Mutations in a minibinder against a DUF1508 domain-containing protein

The target was a DUF1508 domain-containing protein from Micrococcaceae.

Target sequence: MAAVIELFHDRDDAYRFRLKTPDGTVIAVSKPFPDKAAAVAGIRAVRECAGTGLITDLCLPRPHTAGAPRRPVGPAIN

Starting minibinder sequence: MSDAEFDETLRLIEGMARVFSADIPLSERQRRRVLSIFDAMSRRESVPTARRKLSTFLRSARRSGLEDDARSLIEMLRNLVRQHAKFMAS

This is the structural model for those sequences.
């Protein structure tokens, strides 16, 4: 079971997200964000940076097309 | 936790570390020390090795006066080393 990212609202009206293992251990907590949209953008940035294979997805010549391999077909992570 | 689940967890935490460290004025050497912790875990190096690398970074951050600025990064790295120890024991 993999870790999950939870969005939550702290007591100072700030939005944060945290990374938890399935056993409930909090591994990391984000800095506070002024609104929910900013926190969601932060989560997306983490996922983009976490996918180190995203460089291969953006520059793929190989697995998803027969003729024009330069475009990602969809969110192919891994 | 499986190897695949541990590797996924490492990727997510590395992504968080990269995003969060952008706002911290870490030196290039300090950034390399953070990355070496992730590299040690991806290579399944020993728990004492991962702890030593963490301690080296912590001392460097304290000497630079960055401990408060890097509070969330440091907590994340401590928790990562705990997860590494759990994984290596399983």

The structures and binding effects described here, however plausible, were all computed rather than measured.

1. In the Leu35→Ala variant, the predicted interaction with the target was preserved. Neither residue at this helix 2 position of the binder kept a steady target contact, so the larger side chain appeared dispensable, although the pose shifted. The starting design remained the template, the best design so far and the basis for the next mutation.

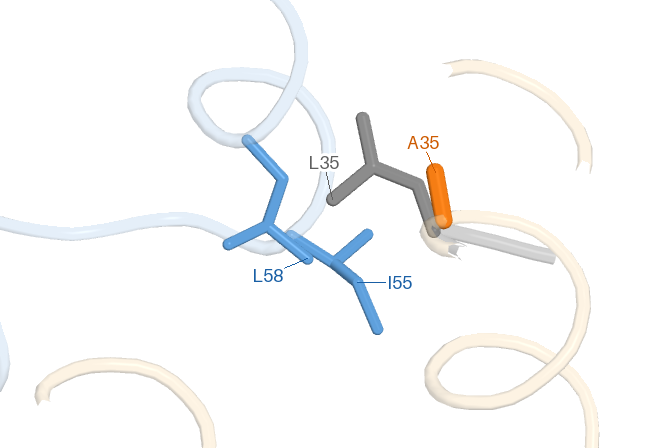
Leu35→Ala near target Ile55 and Leu58, with the old binder laid onto the new pose, the old side chain gray, the new one orange and target residues blue. Throughout, dashed lines are the polar contacts of just the one model drawn; only those that persist from model to model count as bonds in the text.

2. Ser21→Met left the binder's modelled hold on the target far tighter than the template's. Neither side chain at this helix 1 position contacted the target consistently, suggesting an indirect benefit, perhaps from methionine's greater preference for helices. The pose shifted: binder Met1 settled against target Pro22, and binder Met16 replaced Phe20 in packing against target Ser30. This design became the template.

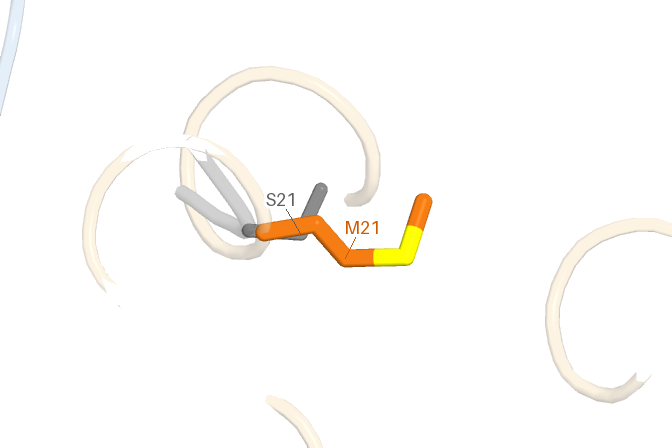
Ser21→Met, with the old binder laid onto the new pose and no target residue close enough to draw.

3. Scoring Leu80→Ile suggested much poorer binding to the target. In helix 4, both isomers only grazed target Ile27, and elsewhere binder Met1 lost its contact with target Pro22. These small differences did not explain so large a drop. Leu80 was kept.

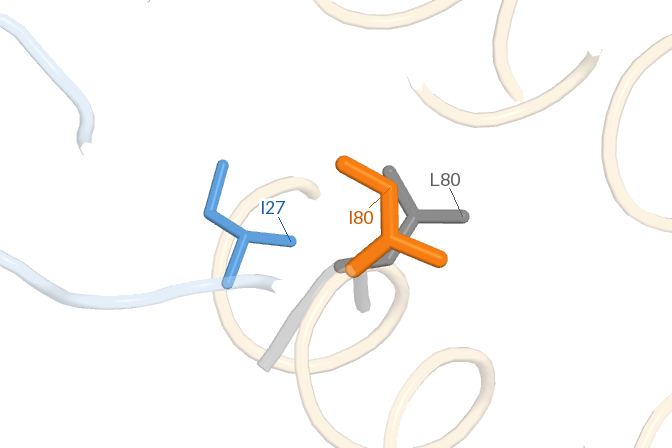
Leu80→Ile beside target Ile27.

4. The Phe20→Ile variant seemed, in the prediction, to bind less strongly than the template. The helix 1 phenylalanine had brushed target Ala28, Val29 and Ser30, whereas isoleucine made no lasting contact. The shorter side chain probably could not match the ring's reach toward the end of that strand, and Phe20 stayed.

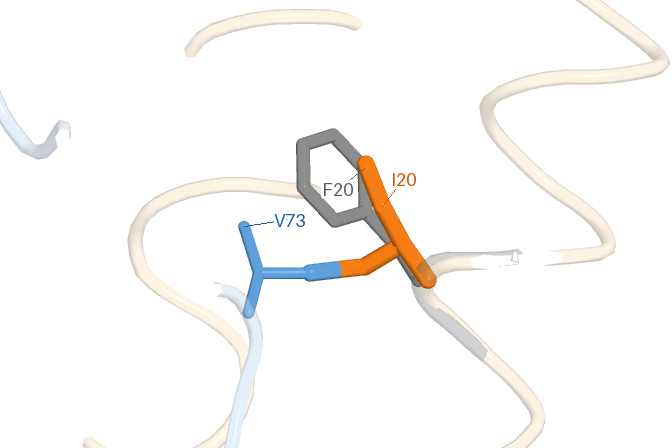
Phe20→Ile near target Val73, with the old binder laid onto the new pose.

5. Arg11→Trp gave what was predicted to be a far poorer binder than the template. Arg11, in helix 1, had lightly touched target Ala50 and Gly51. The variant could not be placed reliably on the target, leaving its contacts unknown; a rigid indole may have fitted poorly where a flexible chain had lain against the target helix. The mutation was dropped.

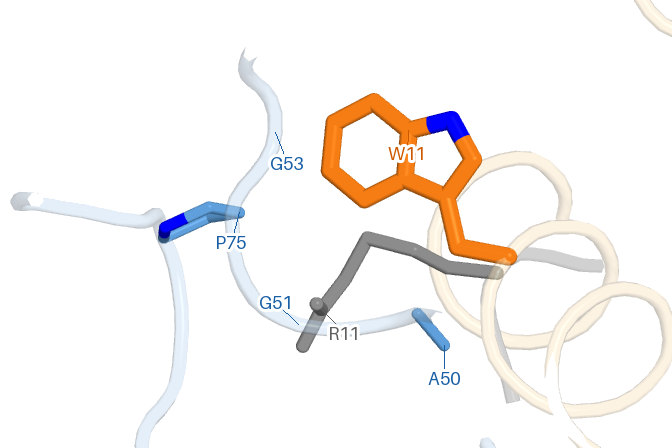
Arg11→Trp with target Ala50, Gly51, Gly53 and Pro75.

6. In the Leu12→Tyr variant, the computed interaction was greatly weakened. Leu12, in helix 1, had rested against target Ala3 and Leu19. Tyrosine kept both and added target Ile5 and Ala50, while binder Thr9 met target Thr21. Despite the wider contact, this nonpolar patch may have been ill suited to a bulky ring with a polar hydroxyl. Leu12 was retained.

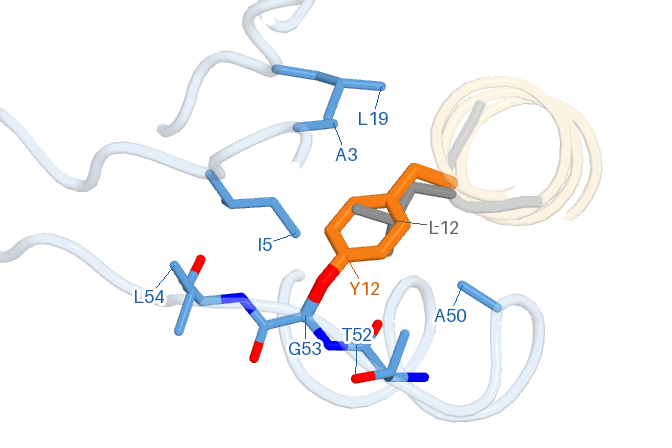
Leu12→Tyr among target residues including Ala3, Ile5, Leu19 and Ala50.

7. Ala22→Leu left the predicted hold looser than the template's. Neither residue at this helix 1 position engaged the target steadily, and the only contact gained was between binder Phe20 and target Ala28. The contacts offered no explanation for the decline, and the template kept Ala22.

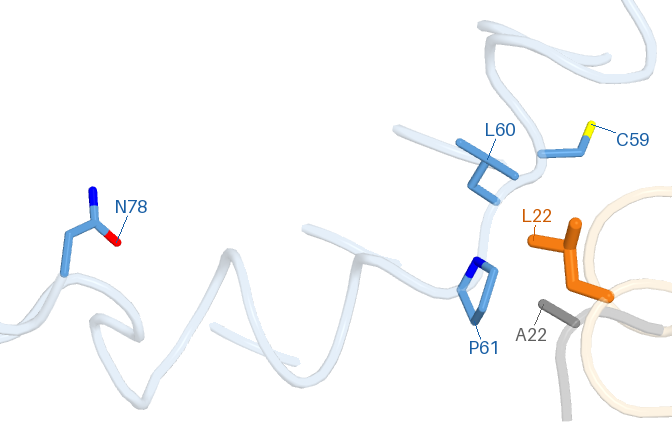
Ala22→Leu with target Cys59, Leu60, Pro61 and Asn78.

8. Scoring Thr9→Trp suggested far poorer binding. The helix 1 threonine had skimmed target Ala3, Thr21 and Pro22, but with tryptophan no trustworthy arrangement of the complex emerged. There was possibly too little room for a large ring beside these target loops. The mutation was not carried forward.

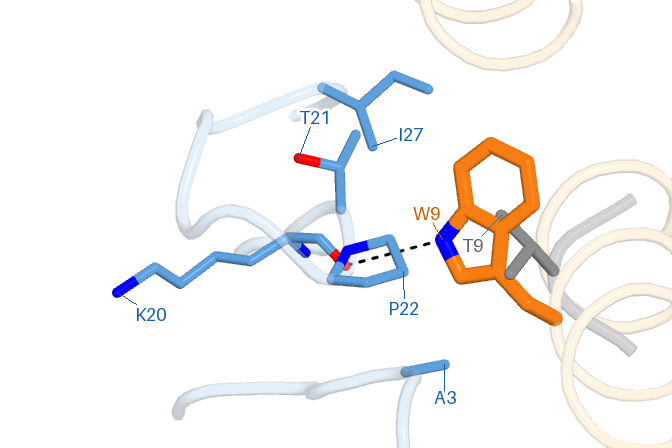
Thr9→Trp with target Ala3, Lys20, Thr21, Pro22 and Ile27.

9. The Ile13→Ala variant appeared in the model to bind much more strongly than the template. Ile13, in helix 1, had pressed against target Leu19 and Ile27, which alanine scarcely reached. Binder Leu80 now packed against target Ile27, binder Glu5 traded its packing and backbone hydrogen bond at target Met1 for contact with target Pro22, and binder Arg11 approached the like charge of target Arg47. Removing bulk plausibly let neighbouring side chains seat better on the target strands. This design, carrying Ile13→Ala/Ser21→Met, became the template.

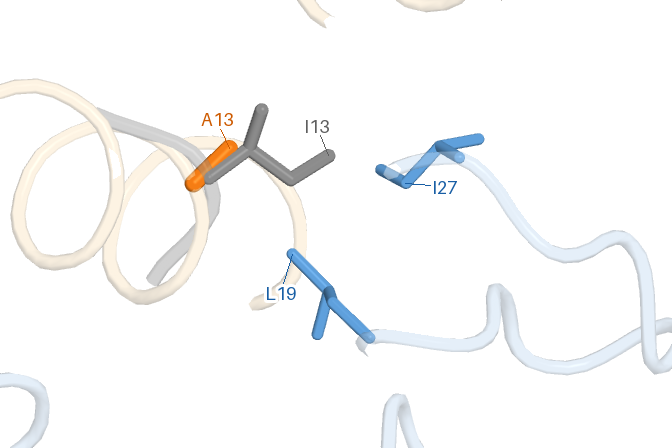
Ile13→Ala facing target Leu19 and Ile27.

10. Glu28→Arg gave a binder expected to be on par with the template. Neither side chain at this helix 2 position had a persistent target partner, which probably explained why reversing the charge mattered so little. Glu28 stayed.

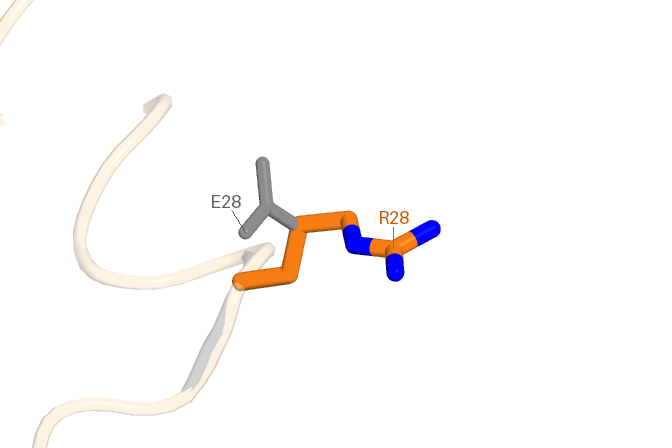
Glu28→Arg, with the old binder laid onto the new pose and no target residue near enough to show.

11. In the Leu80→Trp variant, the modelled interaction was sharply weakened. Tryptophan lay against target Ile27 as leucine had, but the pose moved. Binder Leu12 lost target Ala3, while binder Thr9 gained target Ala3 and Thr21. Accommodating the indole may have pushed the binder out of a better seating, and the template was unchanged.

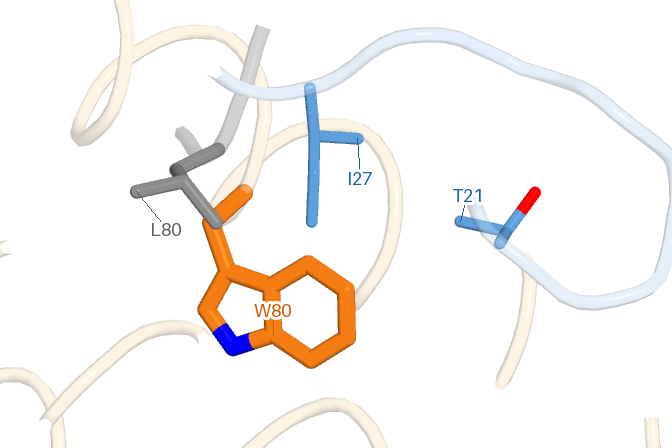
Leu80→Trp beside target Thr21 and Ile27.

12. Leu80→Val left the computed hold about as it was. The shorter valine made only glancing contact with target Ile27, while binder Leu12 picked up target Ile5, perhaps in compensation. Valine, like isoleucine, branches next to the backbone, so branching alone could not account for design 3, which had also been made with Ile13 still present. Leu80 remained.

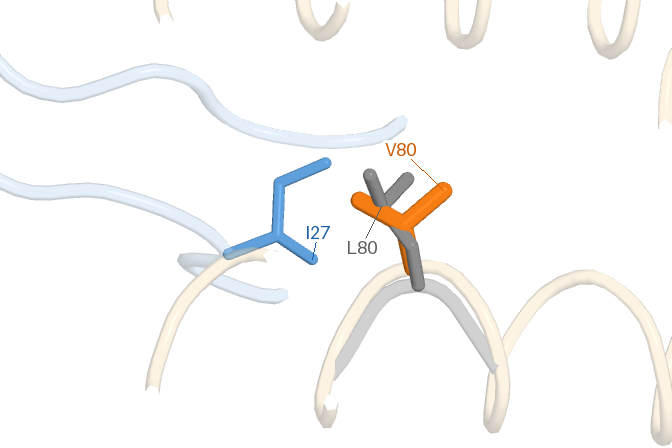
Leu80→Val beside target Ile27.

13. Scoring Ala13→Phe pointed to much poorer binding. The ring restored packing against target Leu19 and Ile27, and the pose shifted. Binder Phe20 gained target Ala28, and binder Met76 and Gln83 gained target Ile27. Meanwhile, binder Glu5, Arg11 and Leu12 parted from target Pro22, Arg47 and Ala3, respectively. Taken with design 9, this suggested that a large residue here acted as a wedge. Ala13 was kept.

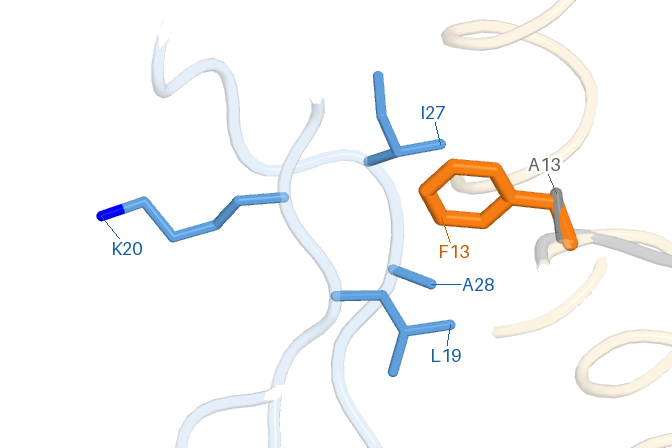
Ala13→Phe with target Leu19, Lys20, Ile27 and Ala28.

14. The Glu28→Asn variant seemed, as modelled, to bind about as strongly as the template. Like glutamate, asparagine formed no stable target contact. Negative, positive and neutral residues had all fared similarly here, consistent with a position outside the interface. The template did not change.

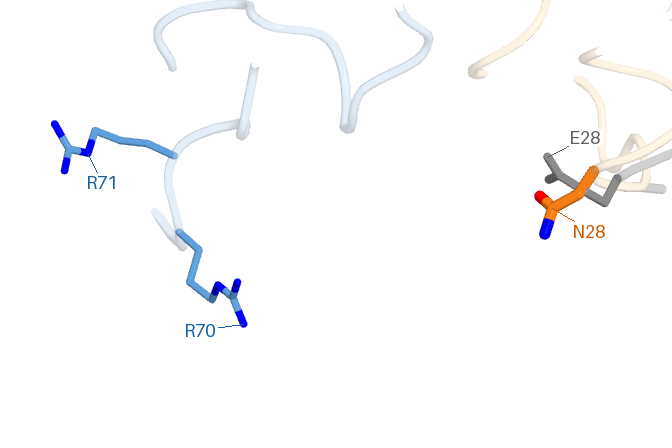
Glu28→Asn near target Arg70 and Arg71.

15. Arg31→Trp was predicted to make a poorer binder than the template. The helix 2 arginine had just reached target Pro61, whereas tryptophan held no steady contact. The pose shifted, and binder Arg11 moved away from target Arg47. Losing a faint contact while separating like charges did not clearly explain the decline. Arg31 was retained.

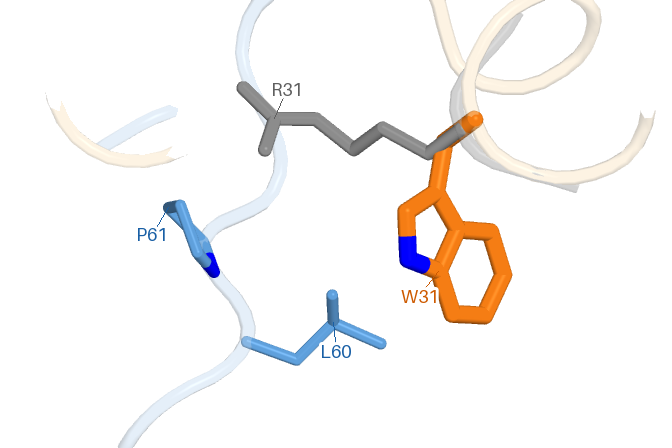
Arg31→Trp near target Leu60 and Pro61.

16. In the Glu8→Asp variant, the predicted interaction was preserved. Neither acidic side chain in helix 1 stayed in contact with the target. Binder Glu5 regained its hydrogen bond to the backbone of target Met1, and binder Arg11 left the vicinity of target Arg47, with no evident net benefit. Glu8 stayed.

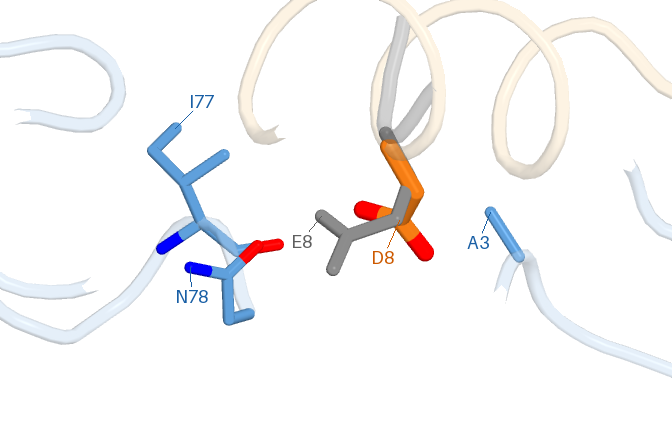
Glu8→Asp with target Ala3, Ile77 and Asn78.

The best overall was design 9, Ile13→Ala/Ser21→Met, which had a confidently modelled interface and was predicted to bind far better than the start.

Final sequence: MSDAEFDETLRLAEGMARVFMADIPLSERQRRRVLSIFDAMSRRESVPTARRKLSTFLRSARRSGLEDDARSLIEMLRNLVRQHAKFMAS

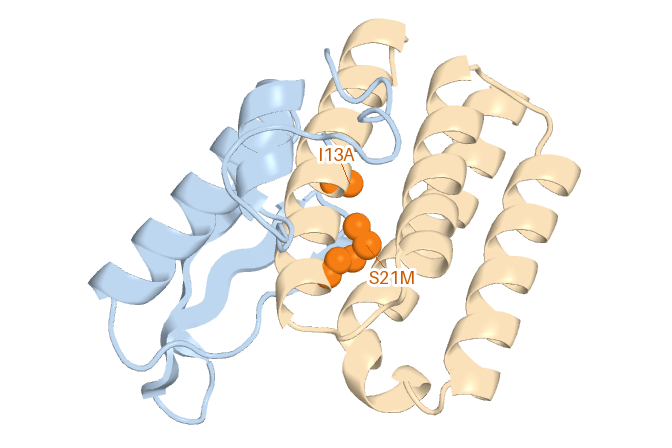
The final complex, with the target pale blue, the binder pale orange and the Ile13→Ala/Ser21→Met side chains as orange spheres.

The predictions favored a largely nonpolar interface carried by binder helices 1 and 4. On helix 1, Leu12 covered target Ala3 and Leu19, Met16 spanned target Phe17, Leu19, Ala28 and Val46, and Val19 met target Ala45 and Val46. On helix 4, Met76 lay against target Ala28 and Leu80 against target Ile27. Polar binder residues bordered this core: Asn79 hydrogen-bonded to the backbone of target Ile27, and Asp23 and Lys86 formed salt bridges with target Lys31 and Asp23, respectively. Binder Arg11 and Arg18 leaned on target Ala50 and Cys49, while binder Met1, Glu5 and Gln83 met the target loop at Thr21 and Pro22. Most of these positions were never mutated, so their roles rested on modelled contacts alone.

Among the binder positions varied, the predictions favored a small residue at 13, methionine over serine at 21, leucine over tyrosine at 12, and leucine or valine at 80. They also favored keeping Phe20 and Ala22, and were indifferent to the mutations tried at 8, 28 and 35. They argued against isoleucine at 80 and against introducing large aromatic residues at 9, 11, 12, 13, 31 or 80, even where the extra bulk added contacts.